A glutamate, set in a loop beside an isoleucine and a proline, puts a negative charge next to a nonpolar patch at this site on SufT, a bacterial Fe-S cluster assembly protein.

The target sequence is: MRADREHVTFQRPVMVELVPYGTPIEIGAGMTGHITQALGGNFTLVVDGQMVRLKGSDADAIGKDAADAQQHPEPEDDDGADLHTRIYRALATCYDPEIPVNIVELGLIYACEIEPLDDGRSLVRIQMTLTAPGCGMGEVLANEVADKVLALRGVGEVKVDLVFDPPWDRYRMSEAAQLALGL

The starting design, a 71-residue minibinder, is: RRGRYTREEREEILRELIERYPEFEEYREEIREALLEIDDIQIFIISRRILYGAREESIYEFLRDIVLRRR

Co-folded model of the target and the binder:
């Protein structure tokens, strides 16, 4: 695996999140590291032994653009599908920074409810979990979920709750996800 | 249904962990017990952290969480 490492040098100072803590830290220009995952529009890297998440909007900091972290082009928002379907397509673009399976296939979404708002748009309520309780990256991931769902046409408000009852287990993963991870 | 990581594979991960982070030797038995009981996805995570050369602090945090959570 060492031969597969993609090394980068940071071109400017940038705020990243420590993995798994979610703590924001700054990486200075000239620091070097390597990419361990580039999925869902974000990068996971090791920089001086620290695992960090870099948002795709900051991809230029490592000499990349956001497209370099996309597994697929962003899904079309409005292709005639109902809102629930469009929400799940957006959720399927979100990844845990250490697990190369999207959060829908990983079985992290416990509930998704749509309620009308007075202005004709929708309130979307999502209950999601994590593979391990107490992981600080959960808030970062929940915020990404909220942002992607809020960006959908017809959505006026999003509430994402992290829940840990019932606890997540591996049998919540799709068969495809289990296969992809060698499980 | 079927666990991907066998007991033997979990023992191998323990050996690799101690080889790369010898400071954890004094906790070998506690770590073995936890590695034999945790979910396969947690084994996947620690294996990749070892593979990518994460600092011992990242390994320690993972181990602390799985040991304390079990107790």
């Amino acid at each position: 695996m060492r031969a597969d490492r993609e090394h980068v040098t940071f071109q400017r100072p940038v705020m990243v999140e420590l993995v798994p803590y979610g703590t924001p830290i700054e990486i200075g220009a000239g620091m070097t590291g390597h990419i361990t995952q580039a999925l869902g529009g974000n990068f996971t890297l090791v920089v001086d032994g620290q695992m960090v998440r870099l948002k795709g909007s900051d991809a230029d900091a490592i000499g990349k653009d956001a497209a370099d972290a996309q597994q697929h082009p962003e899904p079309e928002d409005d292709d005639g599908a109902d809102l629930h379907t469009r929400i799940y397509r957006a959720l399927a673009t979100c990844y845990d920074p250490e697990i190369p399976v999207n959060i829908v296939e990983l079985g992290l979404i416990y509930a998704c409810e749509i309620e009308p708002l007075d202005d004709g748009r929708s309130l979307v309520r999502i209950q999601m979990t994590l593979t391990a309780p107490g992981c600080g990256m959960g808030e970062v991931l929940a915020n990404e979920v909220a942002d992607k769902v809020l960006a959908l046409r017809g959505v006026g408000e999003v509430k994402v709750d992290l829940v840990f009852d019932p606890p997540w287990d591996r049998y919540r993963m799709s068969e495809a996800a289990q296969l992809a991870l060698g499980l | 249904r079927r666990g991907r990581y066998t007991r033997e594979e979990r023992e191998e991960i323990l050996r690799e962990l101690i080889e790369r982070y010898p400071e954890f030797e004094e906790y070998r038995e506690e770590i073995r017990e936890a590695l034999l009981e945790i979910d396969d996805i947690q084994i996947f995570i620690i294996s990749r952290r070892i593979l990518y050369g994460a600092r011992e602090e990242s390994i320690y945090e993972f181990l602390r969480d799985i040991v304390l959570r079990r107790r």

All structures and changes in binding described here are computed predictions, with no measurement to confirm them. The binder meets the target mainly through helix 3 and its flanking loops, and the starting design is the first running best.

## Mutant 1: D39P and F44Y

The binder's loop residue Asp39 lies against target Arg170, and Phe44 in helix 3 rests on target Pro100 and Leu181. With D39P and F44Y, predicted affinity falls. The mutant cannot be placed reliably on the target, so contacts offer no explanation. Proline may constrain the loop, or the tyrosine hydroxyl may suit a nonpolar patch poorly.

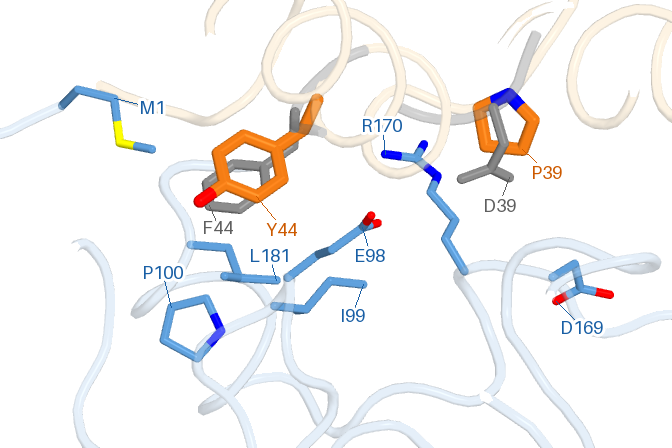
D39P and F44Y near target Pro100, Arg170 and Leu181, with old side chains gray, new ones orange and target residues blue. Each close-up shows one of several predicted models, with close polar atoms joined by dashes; the text follows the consensus of the predictions, so the two can differ.

## Mutant 2: R4K and Y5F

R4K and Y5F alter the binder's N-terminal loop, where Arg4 contacts target Gly182 and both residues contact Leu183. Predicted affinity is about the same, and neither mutation is kept. Lys4 only grazes the target and Phe5 makes no lasting contact, suggesting that the original contacts contribute little.

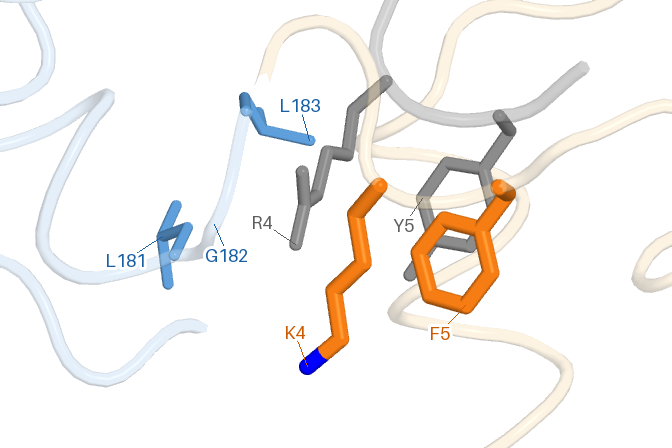
R4K and Y5F beside target Leu181, Gly182 and Leu183.

## Mutant 3: L51D and R55S

L51D replaces a helix 3 leucine whose backbone hydrogen-bonds to target Arg5. R55S replaces a loop arginine that forms a salt bridge with target Asp48 and lies along Gly49 and Gln50. Predicted affinity holds level, so the starting design stays. Asp51 retains the backbone bond and adds target Arg2, while Ser55 hydrogen-bonds to Gly49 and Gln50, perhaps offsetting the lost salt bridge.

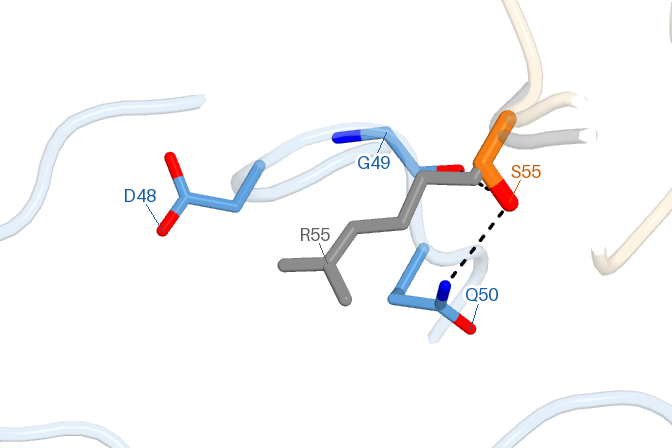
R55S with target Asp48, Gly49 and Gln50.

## Mutant 4: Y52F

Y52F removes the hydroxyl from a helix 3 tyrosine that sits on target Thr36. There is little change in predicted affinity, and tyrosine is retained. Phe52 still meets Thr36, and its backbone bonds to target His34, so the hydroxyl appears dispensable.

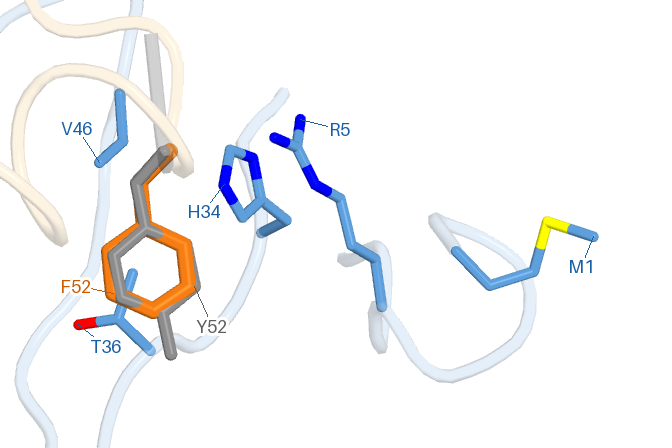
Y52F near target His34, Thr36 and Val46.

## Mutant 5: A54L

A54L enlarges an alanine in the loop after helix 3 that scarcely reaches target Gly49 and Met51. Predicted affinity rises sharply, making this the running best. Leu54 settles against Val46 and Met51 on the target's strands. Binder Tyr52 now reaches both as well, while binder Arg49 leaves Met51. The leucine probably fills space that alanine left open, burying nonpolar surface together with Tyr52.

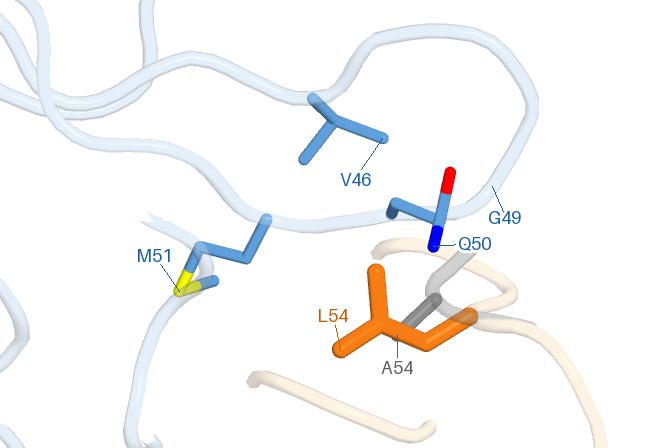
A54L among target Val46, Gly49, Gln50 and Met51.

## Mutant 6: L54S and R69I

L54S swaps out the leucine on target Val46 and Met51, and R69I changes a helix 4 arginine that brushes target Pro133. Predicted affinity falls steeply, and both are dropped. No dependable model of the complex emerges. Replacing leucine with a small polar residue is the likelier cause, although R69I is not tested alone.

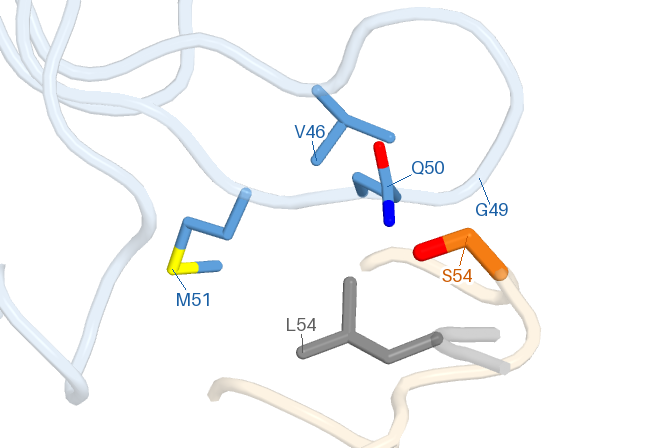
L54S with target Val46, Gly49, Gln50 and Met51.

## Mutant 7: L54I

L54I exchanges the same leucine, which rests on target Val46 and Met51, for its isomer. The result is a large fall in predicted affinity, so Leu54 stays. The binder's placement is uncertain, but hydrophobicity alone seems insufficient. Isoleucine branches nearer the backbone, which may disturb the loop or its fit against the strands.

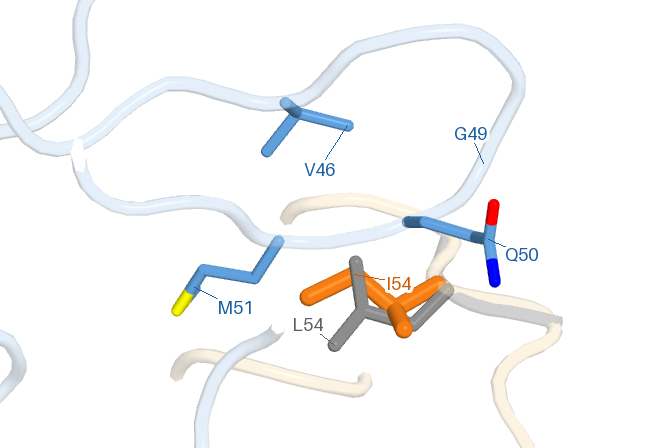
L54I beside target Val46 and Met51.

## Mutant 8: Y52S and L54N

Binder Tyr52 and Leu54 both cover target Val46 and Met51, with Tyr52 also on Thr36. Under Y52S and L54N, predicted affinity falls far below that of the running best. The model finds no convincing bound arrangement. These polar side chains presumably cover the nonpolar patch poorly, though their separate effects are unknown.

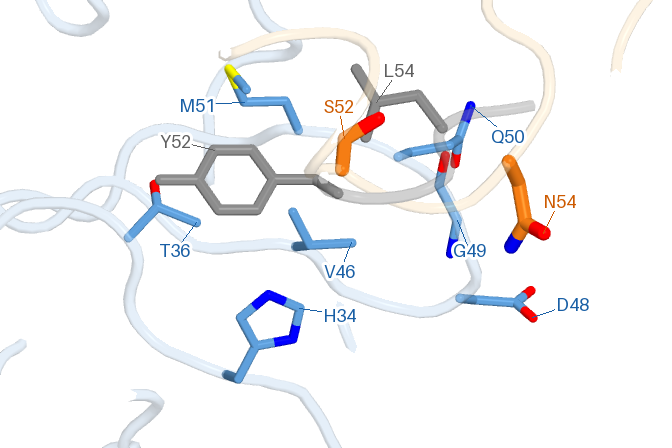
Y52S and L54N near target Thr36, Val46 and Met51.

## Mutant 9: L51D and R55S

L51D and R55S return, now alongside binder Leu54. Beforehand, the Leu51 backbone bonds to target Arg5, and Arg55 engages target Asp48, Gly49 and Gln50. Predicted affinity rises, and both mutations join the running best. Asp51 preserves the Arg5 bond, Ser55 hydrogen-bonds to the Gly49 backbone, and Leu54 gains contact with Gln50. Since the pair was neutral earlier, its benefit may depend on Leu54 seating the loop.

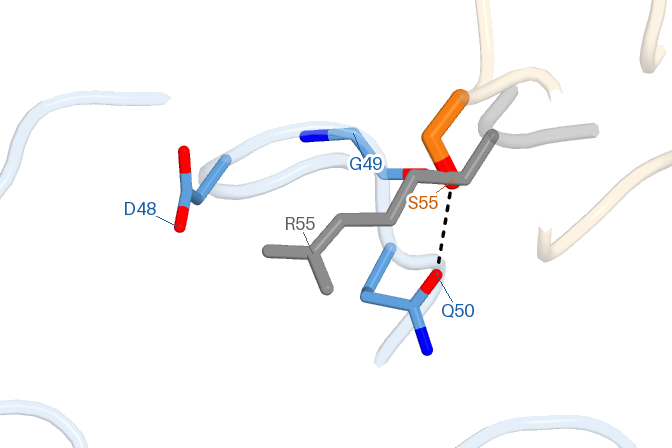
R55S alongside target Asp48, Gly49 and Gln50.

## Mutant 10: D51A and E61M

D51A changes the residue whose backbone bonds to target Arg5, and E61M changes a helix 4 glutamate lying on target Tyr21. Predicted affinity hardly moves, and the running best stands. Met61 only skims Tyr21. Ala51 makes the same backbone bond, which probably explains why the aspartate side chain can be spared.

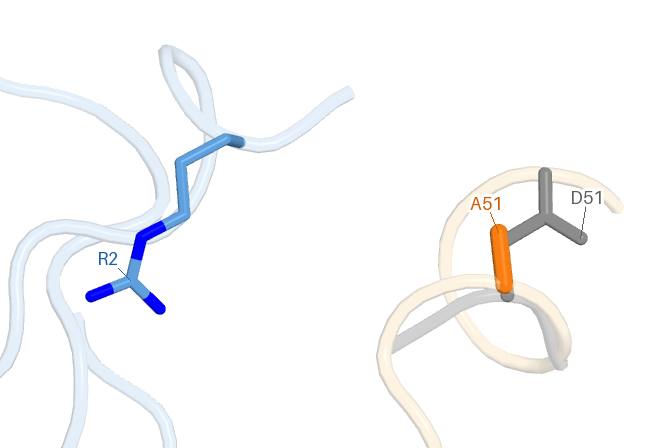
D51A with target Arg2.

## Mutant 11: Y52V and D65E

Y52V shrinks the side chain on target Thr36, Val46 and Met51, while D65E lengthens a helix 4 residue in faint contact with target Tyr21. With predicted affinity essentially unchanged, neither is adopted. Val52 still covers Thr36 and Val46, Glu65 has no stable partner, and binder Arg48 gains bonds to the target backbone at Thr36 and Glu98. An aromatic ring seems optional at position 52.

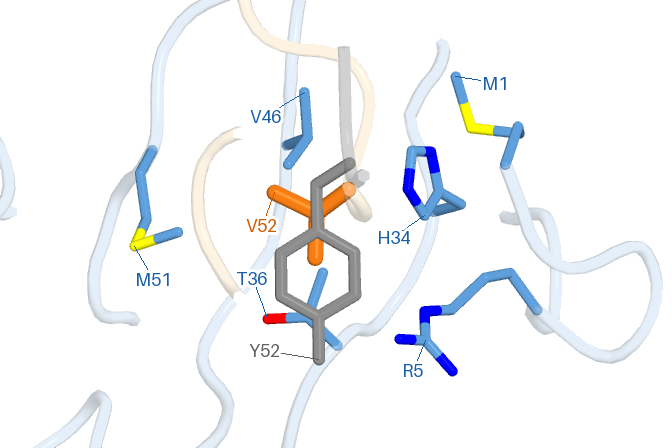
Y52V near target His34, Thr36, Val46 and Met51.

## Mutant 12: R2H and F62W

R2H alters a binder loop residue with no persistent target contact, and F62W enlarges a helix 4 residue at the fringe of target Tyr21. Predicted affinity stays flat, and both are set aside. His2 just reaches target Tyr171, and Trp62 remains marginal. Binder Leu54 loses target Gln50 and Met51, so those particular contacts appear expendable.

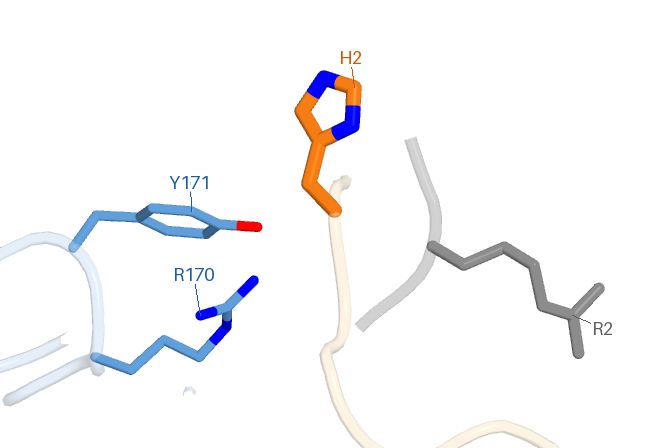
R2H near target Arg170 and Tyr171.

## Mutant 13: F44W and S55R

F44W enlarges the ring on target Pro100 and Leu181, and S55R restores arginine where serine bonds to target Gly49. No clear change in predicted affinity follows, so the running best remains. Trp44 adds target Ile99 and a bond to the Leu181 backbone, and Arg55 regains its salt bridge with target Asp48, but binder Ile45 loses Ile99. The mutations may each be neutral, or they may cancel.

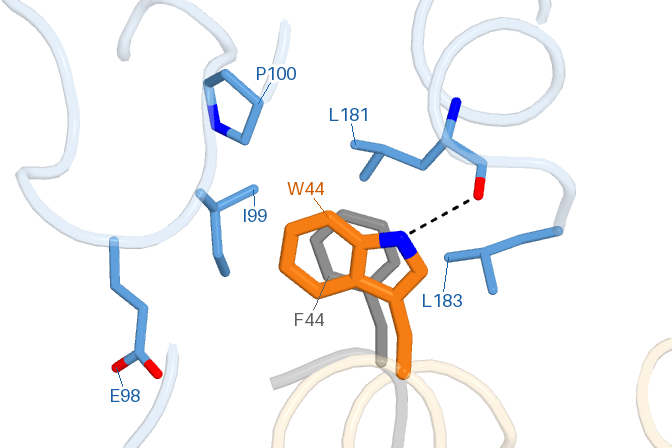
F44W among target Ile99, Pro100 and Leu181.

## Mutant 14: Q42H and Y52D

Q42H changes a helix 3 glutamine lightly touching target Thr131 and Ala132, and Y52D replaces the tyrosine on target Thr36, Val46 and Met51. Predicted affinity falls, and the pair is discarded. His42 bonds to the Thr131 backbone, while Asp52 keeps Thr36 but loses Val46 and Met51. Trading nonpolar coverage for a charge is the probable cost.

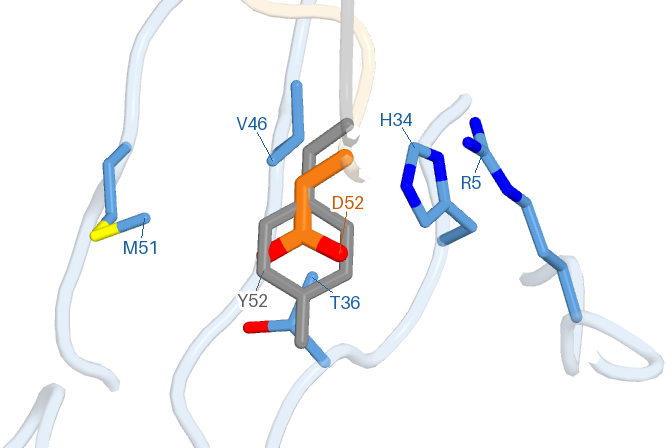
Y52D beside target His34, Thr36, Val46 and Met51.

## Mutant 15: D40E and R49F

D40E and R49F both lie in helix 3. Asp40 forms a salt bridge with target Arg170 and touches Leu183, while Arg49 pairs with target Glu98 and bonds to the Val19 backbone. Predicted affinity falls markedly, leaving the running best in place. Glu40 keeps its salt bridge but loses Leu183, and Phe49 trades its predecessor's polar contacts for target Met51. Losing the Glu98 pairing is a plausible cause, though D40E may contribute.

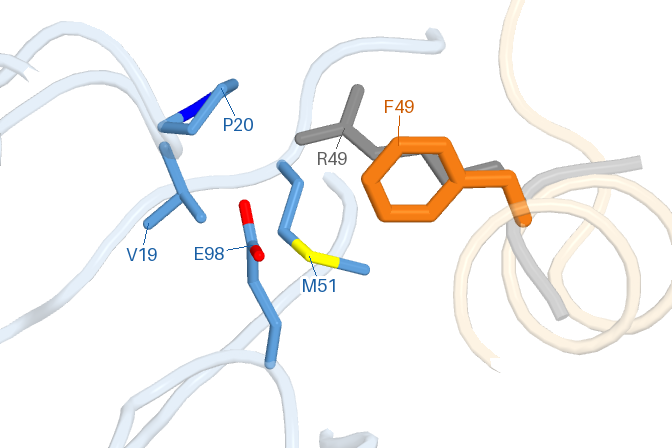
R49F with target Val19, Pro20, Met51 and Glu98.

## Mutant 16: F44W and I45K

F44W and I45K change neighbors in helix 3, where Phe44 rests on target Pro100 and Leu181, and Ile45 on target Ile99. Predicted affinity rises, and this mutant becomes the running best. Trp44 extends onto Ile99, while Lys45 lies along target Glu98 and Ile99 and hydrogen-bonds to Thr131. Elsewhere, binder Phe62 gains target Pro20 and Tyr21, and Leu54 loses target Gln50 and Met51. Lysine's nonpolar stem and charged tip may suit this mixed surface, but neither mutation is tested alone.

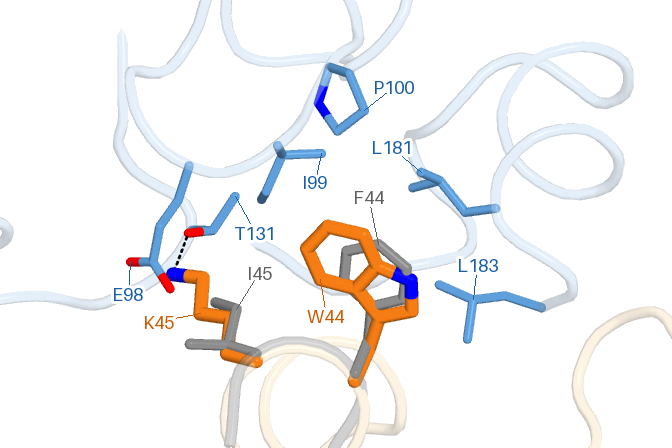
F44W and I45K near target Glu98, Ile99, Pro100, Thr131 and Leu181.

## Mutant 17: Q42H

Q42H alone replaces the glutamine that grazes target Thr131 and Ala132. Predicted affinity is steady, so glutamine stays. His42 is just as peripheral, which points toward Y52D as the cause of the fall in mutant 14.

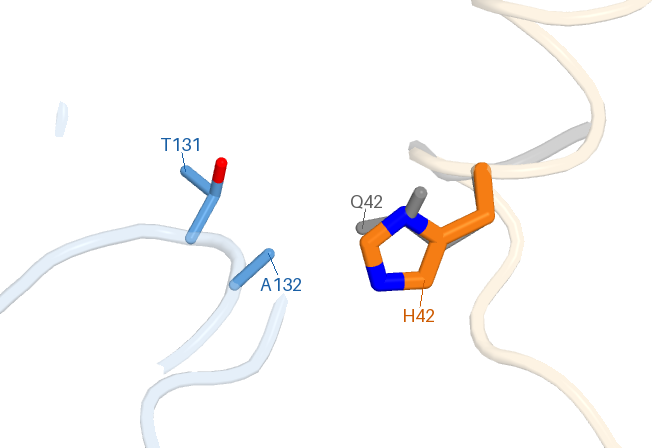
Q42H beside target Thr131 and Ala132.

## What the predictions favor

The best design is mutant 16, carrying F44W, I45K, L51D, A54L and R55S. Its predicted affinity is far above that of the start, and its interface is modelled with confidence.

Its sequence is: RRGRYTREEREEILRELIERYPEFEEYREEIREALLEIDDIQIWKISRRIDYGLSEESIYEFLRDIVLRRR

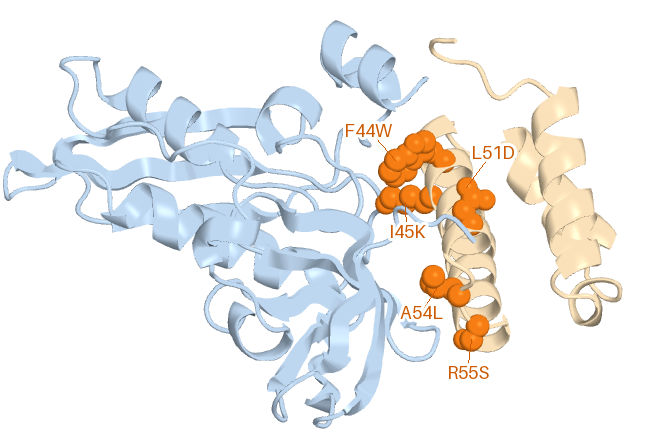
The final complex, with the target pale blue, the binder pale orange and side chains that differ from the start as orange spheres.

The predictions most clearly favor leucine at binder position 54, against target Val46, with tyrosine or a nonpolar residue such as valine at 52. Once Leu54 is present, they favor Asp51 together with Ser55, which bonds to the backbone of target Gly49, although position 51 also tolerates alanine.

Along helix 3, they favor Trp44 on target Ile99, Pro100 and Leu181, paired with Lys45 reaching target Glu98 and Thr131. They also support keeping the salt bridges from binder Arg49 to target Glu98 and from binder Asp40 to target Arg170. Binder Ile41 sits on target Ile99 and Trp168 but is never varied.

The predictions argue against isoleucine or small polar residues at 54, aspartate at 52, and the pairs D39P with F44Y and D40E with R49F. The mutants that alter the binder's N-terminal loop or helix 4 bring no predicted gain.